Mutational analysis of a minibinder against a DUF3237 domain-containing protein

The target is a DUF3237 domain-containing protein from Pseudomonadota. The site considered here is a surface made mostly of β-strands, bordered by loops and a helical segment that carries a tryptophan.

The target sequence is: MTAVPPPARLDHRFLGTLAIEVERPMPAGVTPVGNRRFDMLRGGTFTGPRLSGIILPGGNDSLTQRADGAWHPDVRVLLETHDGARVLIYYRGIRTASQEVSDRLLAGEQVPWTDYYLRNAPWFETGDPRYAWLNGIMTVGVGRREGMMVIYEIFEIL

The starting minibinder, of 77 residues, is: SDEQQALAEGLAQAMIDEIRFTKELLREAQDNLDEGSEEDKEKIARLKRHIAVETKFQLMFARNNGMSEAEVLEAAR

Folding the sequences together gives this model.
């Protein structure tokens, strides 16, 4: 065979925008797995054409910082849809930024989104038949900070 | 940048549109309320809570981006 076939395209469709308010960062110090921090989450919104509601209070982000300085969010939150379904949103991700940018983000400053890289891979889980299609999809999100808000535009991989 | 500003303006409009949509759901639930139905009352309470949360987040987003809060307050009214 004299030619390599082109790779498959990565098709995607916008699922919605996840916005979460960080209430309080709580460092837990360096552990054997990294520099640990817990961010208490006050709640938020999820807004999309097929899925909309609020993020209930009580979630958290159990972040770890790697030896090279990058951070891994590790988040669990619960979505309540307008029609009353409960949907678990669980994601891990990666944030890379200079130390100077990281300090500004922690302080709630506005930082140009080109100065950092923030991405996640949410999983959705529900027992509500109206939203059971969520149990069978993979998604990725493009994230940014807006003061104490974390905002992800989330895309279904097709 | 222009790209960041356009994204922020689009998100702000989408949030306002969602407040209006949730308000319409509430109006419909109130118009169809059976006073003896606990389920109808719970639906109304849920939608009121959702509007409050949506309004809070849009106001916070508007303040963080130097945008006017007037349209958010009007949509939530």
């Amino acid at each position: 065979m004299t030619a390599v076939p082109p790779p498959a395209r990565l098709d995607h469709r916008f699922l919605g925008t996840l916005a979460i308010e960080v209430e309080r960062p709580m460092p837990a110090g360096v552990t054997p797995v990294g520099n640990r921090r817990f961010d208490m989450l006050r709640g938020g919104t999820f807004t999309g054409p097929r899925l909309s509601g609020i993020i209930l209070p009580g979630g958290n982000d159990s972040l770890t910082q790697r030896a090279d300085g990058a951070w891994h969010p590790d988040v669990r939150v619960l979505l309540e849809t307008h029609d009353g379904a409960r949907v678990l949103i669980y994601y891990r991700g990666i944030r890379t930024a200079s130390q100077e940018v990281s300090d500004r983000l922690l302080a709630g400053e506005q930082v140009p989104w080109t100065d950092y890289y923030l991405r996640n891979a949410p999983w959705f889980e529900t027992g509500d038949p109206r939203y059971a299609w969520l149990n069978g999809i993979m998604t990725v999100g493009v994230g940014r900070r807006e003061g104490m808000m974390v905002i992800y535009e989330i895309f279904e991989i097709l | 940048s222009d790209e960041q500003q356009a994204l922020a303006e689009g998100l702000a409009q989408a949030m306002i549109d969602e407040i209006r949509f949730t308000k319409e759901l509430l109006r419909e639930a109130q118009d169809n309320l059976d006073e003896g139905s606990e389920e109808d009352k719970e639906k109304i309470a849920r939608l009121k809570r959702h509007i409050a949360v949506e309004t809070k987040f849009q106001l916070m987003f508007a303040r963080n981006n130097g945008m006017s809060e007037a349209e958010v307050l009007e949509a939530a009214r």

All structures and effects described here are computed, not measured in the laboratory.

The starting binder meets the target with two helices. On the first, Gln4 and Leu7 rest against target Trp113, while later turns approach target His82. The second runs from the loop carrying that histidine, across the strands, to target Glu146. Each mutant is made from and compared with the parent sequence, meaning the best design so far, and its mutations are carried forward only if it improves on that parent.

Under L11W and R46Y, the predicted affinity of this binder moves sharply downward. Binder Trp11 leaves target Thr17 for Arg144 and Glu153, still touching Ile151. Binder Tyr46 finds new backbone hydrogen bonds, but removes the positive charge that arginine holds beside target Glu80 and Asp83. Lost charge complementarity is a plausible cause, though the bulk of tryptophan may also contribute.

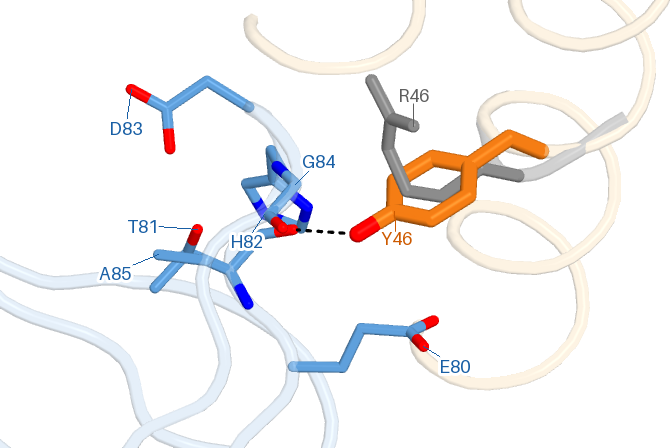
R46Y is shown near target Glu80, His82 and Asp83, with the old side chain gray, the new one orange and target residues blue. Dashes in these pictures mark polar contacts in a single prediction; the text follows the consensus of the predictions, so the two can differ.

What Q4H, R46L and L47N produce is much weaker predicted binding. The mutant cannot be placed reliably on the target, so its contacts are unknown. In the parent, Gln4 hydrogen-bonds to target Trp113, while Arg46 and Leu47 engage the target's His82 loop. Disturbing both ends of the interface together may be more than it tolerates.

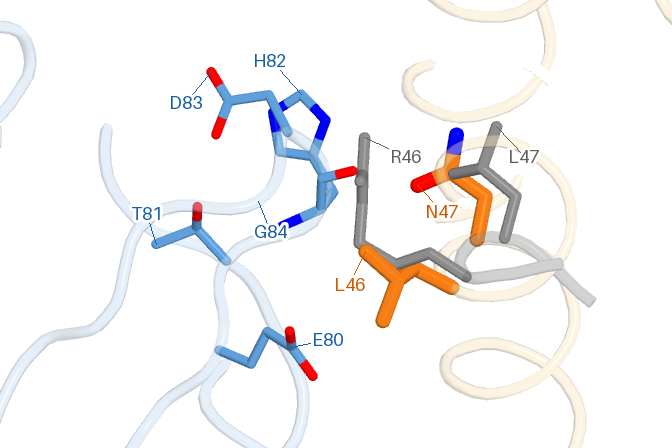
R46L and L47N are shown with target residues Glu80 to Gly84.

Carrying E3D, M15Q and E54F, the binder is predicted to bind better than the parent sequence. On the second helix, Phe54 trades the glutamate's hydrogen bond to target His82 for packing against target Thr45, Gly53 and Ile54, an uncharged strand surface that plausibly suits a flat ring. Binder Gln15 hydrogen-bonds to target Thr45, where methionine has no lasting contact, and binder Asp3 grazes target Trp113. Their contributions cannot be separated, and all three enter the parent sequence.

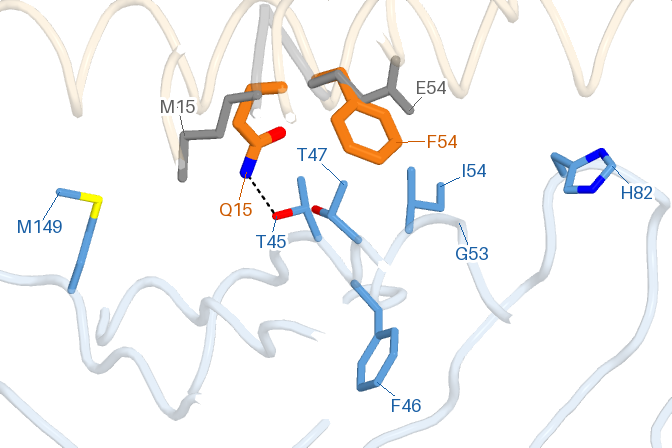
E54F and M15Q are shown beside target Thr45, Gly53, Ile54 and His82.

The L11D and F54L mutant is expected to bind less tightly than this new parent. Binder Asp11 exchanges nonpolar contact with target Thr17 and Ile151 for a salt bridge to Arg144, but nearby target Glu153 probably repels it. Binder Leu54 reaches only target Thr45, giving up Gly53 and Ile54.

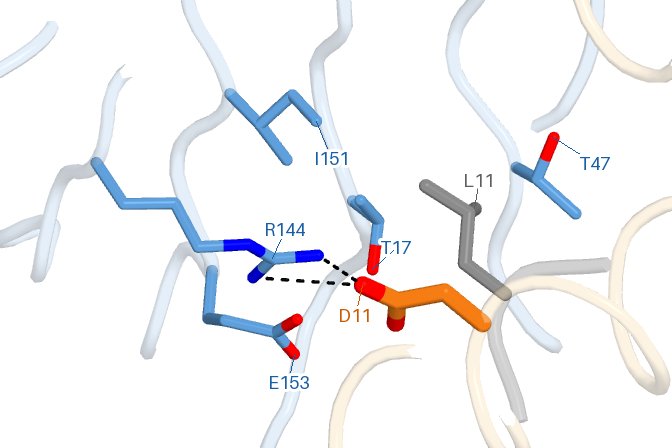
L11D is shown among target Thr17, Arg144, Ile151 and Glu153.

Against the target, the F54W and F61Y mutant is predicted to perform worse than the parent sequence. Binder Trp54 extends to target Phe46 and Thr47, and binder Tyr61 adds a hydrogen bond to target Glu146. However, binder Arg49 and His50 lose some packing, and Lys56 loses its salt bridge to target Glu21. The larger rings may gain contacts at the expense of the helix's overall fit.

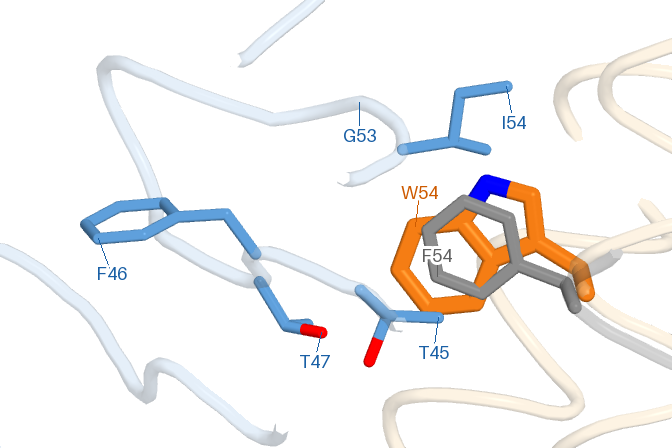
F54W is shown with target Thr45, Phe46, Thr47, Gly53 and Ile54.

In the F54L and N65Q mutant, modelled recognition of the target is poorer. Binder Leu54 again retains only target Thr45, while the longer amide of binder Gln65 loses the hydrogen bond to target Glu146. The recurrence suggests that leucine covers this surface less well than phenylalanine, although neither mutant isolates it.

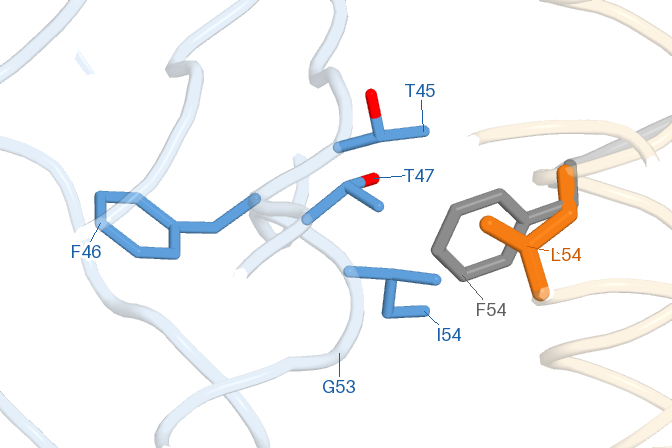
F54L is shown facing target Thr45, Gly53 and Ile54.

Under L11F, F21S and H50F, the computed affinity moves downward. Binder Phe50 still lies over target Gly53 and Ile54, but cannot make the histidine's hydrogen bond to target Glu80. Binder Ser21 loses the contact with target His82. These losses apparently outweigh any benefit from binder Phe11, which additionally reaches target Ala19.

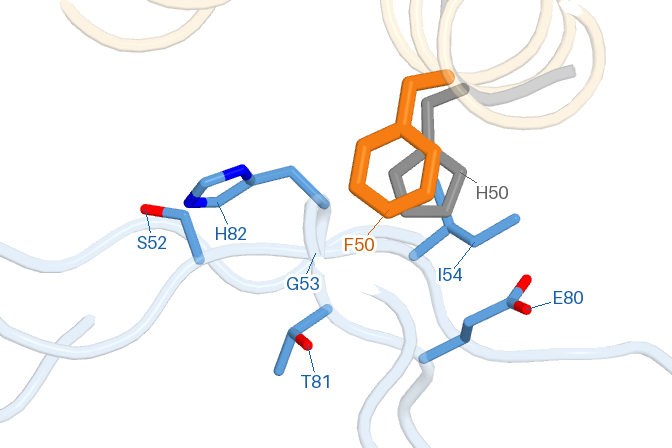
H50F is shown with target Gly53, Ile54, Glu80 and His82.

What Q4N and F61N produce is tighter predicted binding. In the parent, Gln4 now only leans on target Trp113. The shorter Asn4 hydrogen-bonds to the backbone of target Val111 and Trp113 and to Glu146, and joins binder Ser1 against target Pro112. Binder Asn61 largely gives up the phenylalanine's packing on target Glu146, Met149 and Ile151. The new polar network is therefore the likelier source of the gain, though it is not tested alone. Both mutations enter the parent sequence.

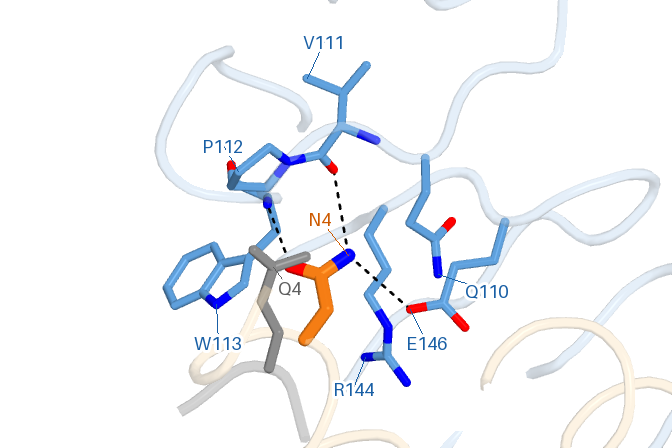
Q4N is shown with target Val111, Pro112, Trp113 and Glu146.

Carrying L7D, L25N and R46Y, the binder is expected to bind far worse than the parent sequence. No dependable model of the complex emerges. In the parent, Leu7 lies against target Trp113 and Arg144, whereas Leu25 only brushes target His82. Placing a carboxylate beside the tryptophan and again removing binder Arg46 from the acidic loop are both plausible causes.

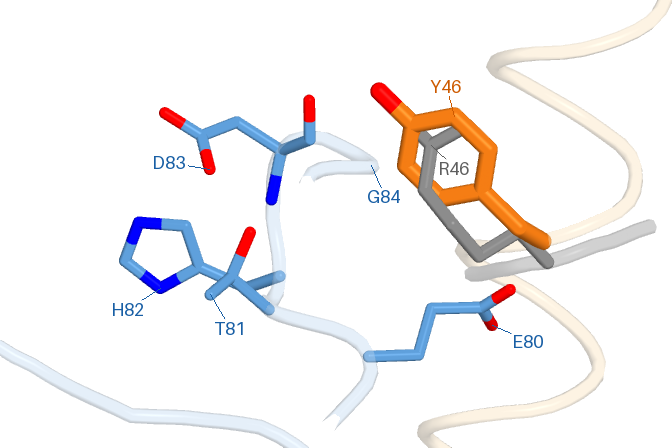
R46Y is shown with target Glu80, His82, Asp83 and Gly84.

The E18R, F57I and N65R mutant is predicted to bind much less tightly than the parent. Binder Arg18 preserves the hydrogen bond to target Ser52, but binder Arg65 loses those to target Gln110 and Glu146. Binder Ile57 keeps target Gly44, Thr45 and Met149 while surrendering the ring's contact with Ala19, Ile20, Glu21 and Gly43. Binder Asn4 also loosens from target Val111 and Pro112, so the damage may extend beyond the mutated positions.

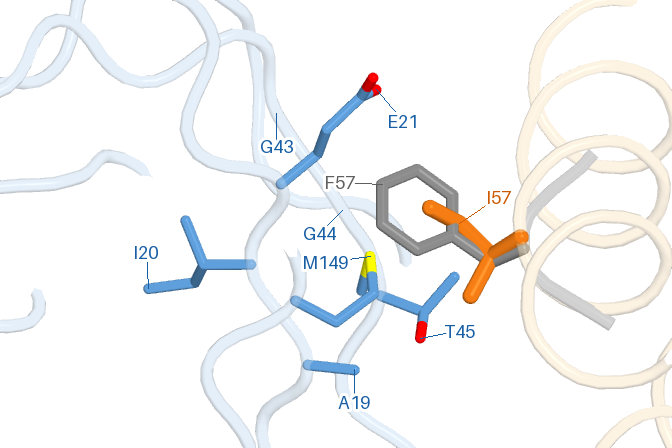
F57I is shown over target Ala19, Glu21, Gly44, Thr45 and Met149.

Against the target, the L47F and F57G mutant is computed to perform on par with the parent sequence, which is retained. Binder Phe47 only skims target His82, as leucine does, and binder Gly57 loses all of the ring's packing. Binder Asp3 and Arg46 gain contact with target Trp113 and His82, respectively, but this hardly explains the tolerance. Despite its broad footprint, Phe57 appears dispensable in this combination.

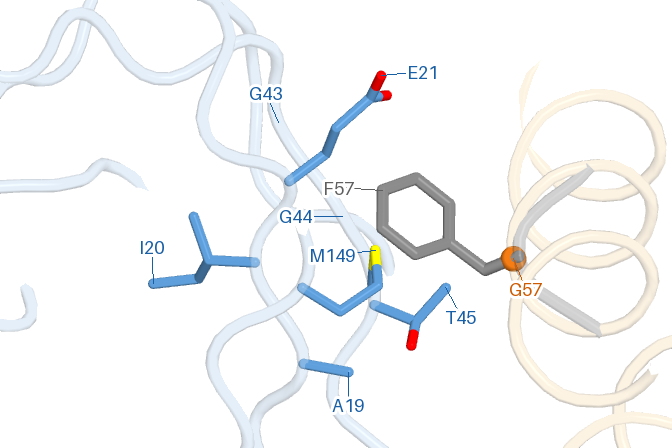
F57G is shown with target Ala19, Ile20, Gly43, Gly44 and Met149.

In the N4L, R49S and H50V mutant, predicted recognition of the target is far poorer. Binder Leu4 touches target Trp113 but makes none of the asparagine's hydrogen bonds. On the second helix, Ser49 loses the salt bridge to target Glu80, and Val50 loses the hydrogen bond to the same residue. The remaining packing seems unable to replace polar anchors at both ends of the site.

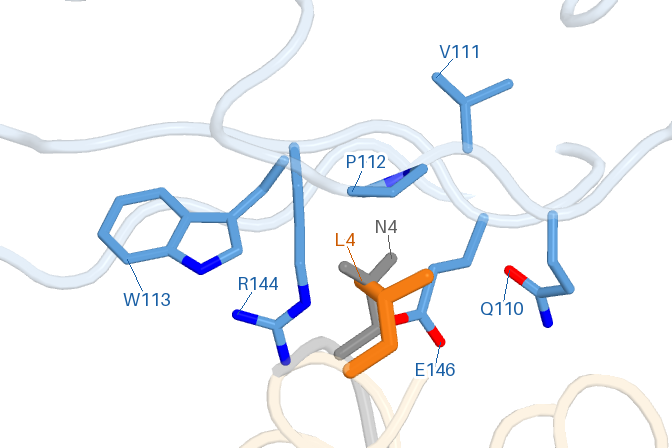
N4L is shown beside target Val111, Pro112, Trp113 and Glu146.

Under Q15L and F54Y, the predicted affinity scarcely moves, and the parent stays. Binder Leu15 sits more firmly on target Thr45 than glutamine now does. Binder Tyr54 keeps target Thr45, Gly53 and Ile54, exchanging contact with Thr47 for a hydrogen bond to the Gly53 backbone. This patch appears to accept either six-membered ring.

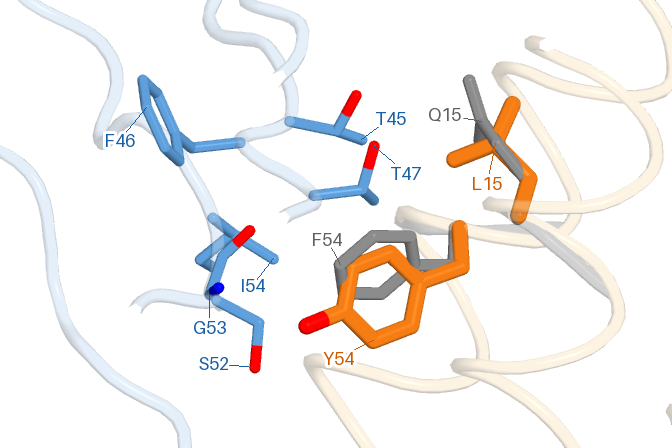
F54Y and Q15L are shown with target Thr45, Thr47, Gly53 and Ile54.

What N4F, H50D and M60R produce is much weaker modelled binding. Binder Phe4 abandons the hydrogen-bond network to lie against target Gln110, Arg144 and Glu146. Binder Asp50 hydrogen-bonds to target His82 instead of Glu80, bringing negative charge to an already acidic region. Binder Arg60 gains a salt bridge to target Glu21 but leaves Met149, an exchange that does not rescue the mutant.

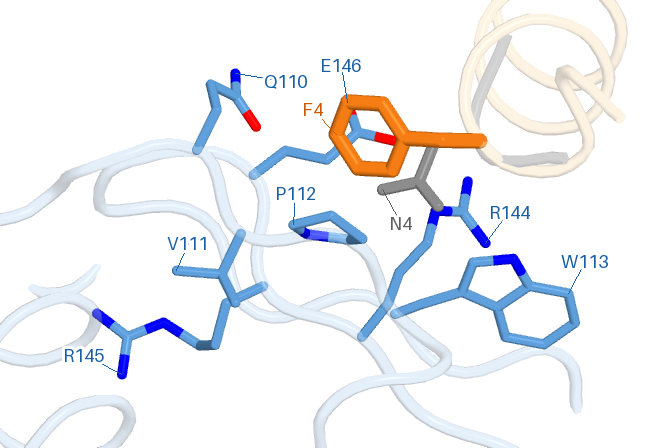
N4F is shown among target Gln110, Trp113, Arg144 and Glu146.

Carrying L11H and R49N, the binder is predicted to bind worse than the parent sequence. Binder His11 touches target Thr17, as leucine does. Binder Asn49, shorter than arginine and neutral, loses the salt bridge to target Glu80 and most of the contact with Ile54. That is the more visible liability, although binder His50 and Phe57 also shed some packing.

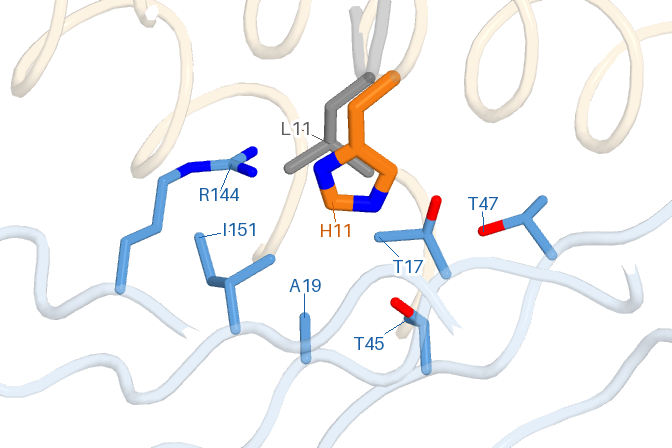
L11H is shown near target Thr17, Ala19 and Ile151.

The R46P and F57Y mutant is expected to bind far less tightly than the parent. The binder shifts on the target, and neither Pro46 nor Tyr57 keeps a stable contact. Proline removes the arginine's hold on the target's His82 loop and probably distorts the second helix, while the tyrosine hydroxyl may fit poorly against the strands.

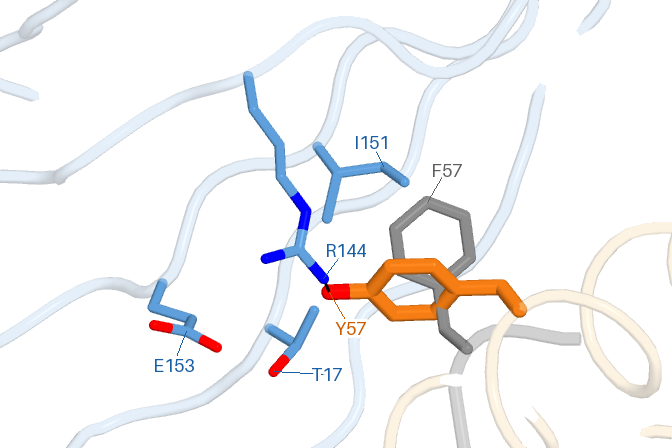
F57Y is shown with target Thr17, Arg144, Ile151 and Glu153, with the old binder laid onto the new pose.

Against the target, the L7V, F21M and V53E mutant is predicted to perform worse than the parent sequence. Binder Glu53 stays on target Ile54 and adds a hydrogen bond to the Gly44 backbone, but binder Met21 loses target His82. Binder Val7 keeps target Trp113 without reaching Arg144, and nearby binder Asn4 slips from target Val111 and Pro112. These losses along the first helix may outweigh the added bond.

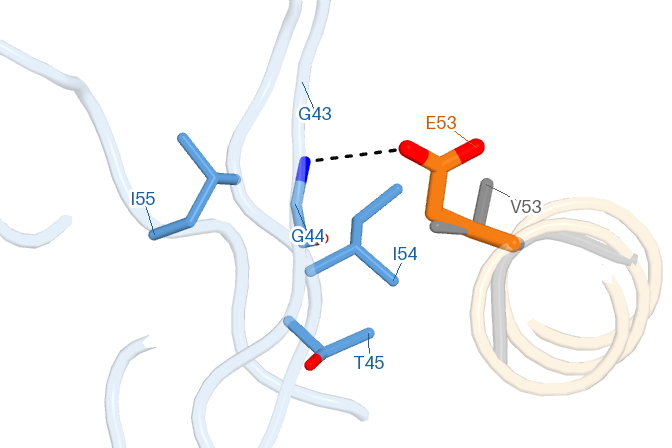
V53E is shown with target Gly44, Thr45 and Ile54.

In the Q15L, F21K and F54Y mutant, computed recognition of the target is intact but not improved, so the parent is kept. Binder Leu15 and Tyr54 repeat their earlier contacts, while binder Lys21 loses target His82. Because Q15L and F54Y give a similar result without F21K, the ring at binder position 21 appears to contribute little here.

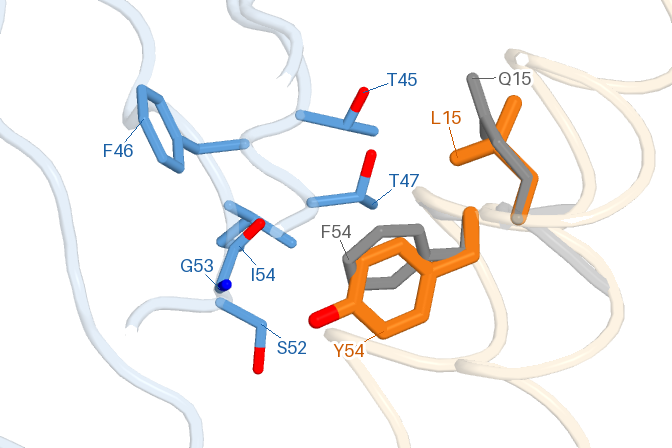
F54Y and Q15L are shown beside target Thr45, Ser52, Gly53 and Ile54.

The best design carries E3D, Q4N, M15Q, E54F and F61N. It is predicted to bind far better than the starting minibinder, and its interface is modelled with confidence.

Its sequence is: SDDNQALAEGLAQAQIDEIRFTKELLREAQDNLDEGSEEDKEKIARLKRHIAVFTKFQLMNARNNGMSEAEVLEAAR

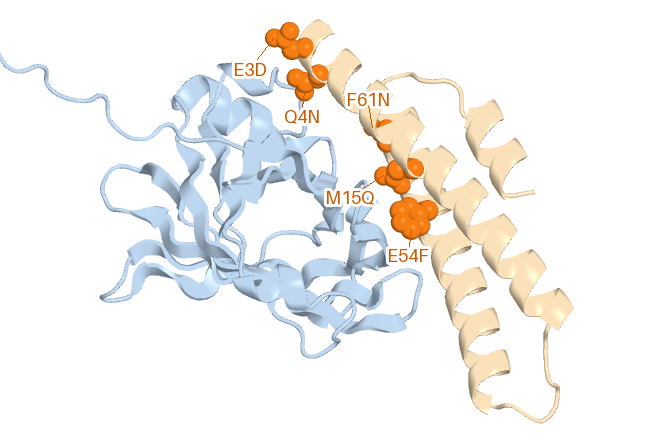
The final complex is shown with the target pale blue, the binder pale orange and the side chains that differ from the start as orange spheres.

The predictions favor a binder with polar anchors at both ends of the site and an aromatic ring between them, although most assignments rest on combined mutations. At one end, binder position 4 is best served by asparagine, whose short amide reaches the backbone of target Val111 and Trp113. Binder Leu7 on target Trp113 and binder Asn65 on target Gln110 and Glu146 appear to support it. At the other end, the acidic region around target Glu80 and Asp83 favors the positive charges and hydrogen-bond donors of binder Arg46, Arg49 and His50. In the middle, target Thr45, Gly53 and Ile54 favor phenylalanine or tyrosine at binder position 54 over leucine or tryptophan.

The predictions argue against hydrophobic residues at binder position 4, longer side chains at 65, and the removal of Arg46 or the other partners of target Glu80. Every mutant that replaces binder Leu11 also fares worse. Binder positions 15 and 21 seem more permissive, while position 57 remains unresolved, since glycine is tolerated but isoleucine and tyrosine occur only in much poorer mutants. Throughout, added contacts tend not to raise predicted affinity when they come at the cost of either polar anchor.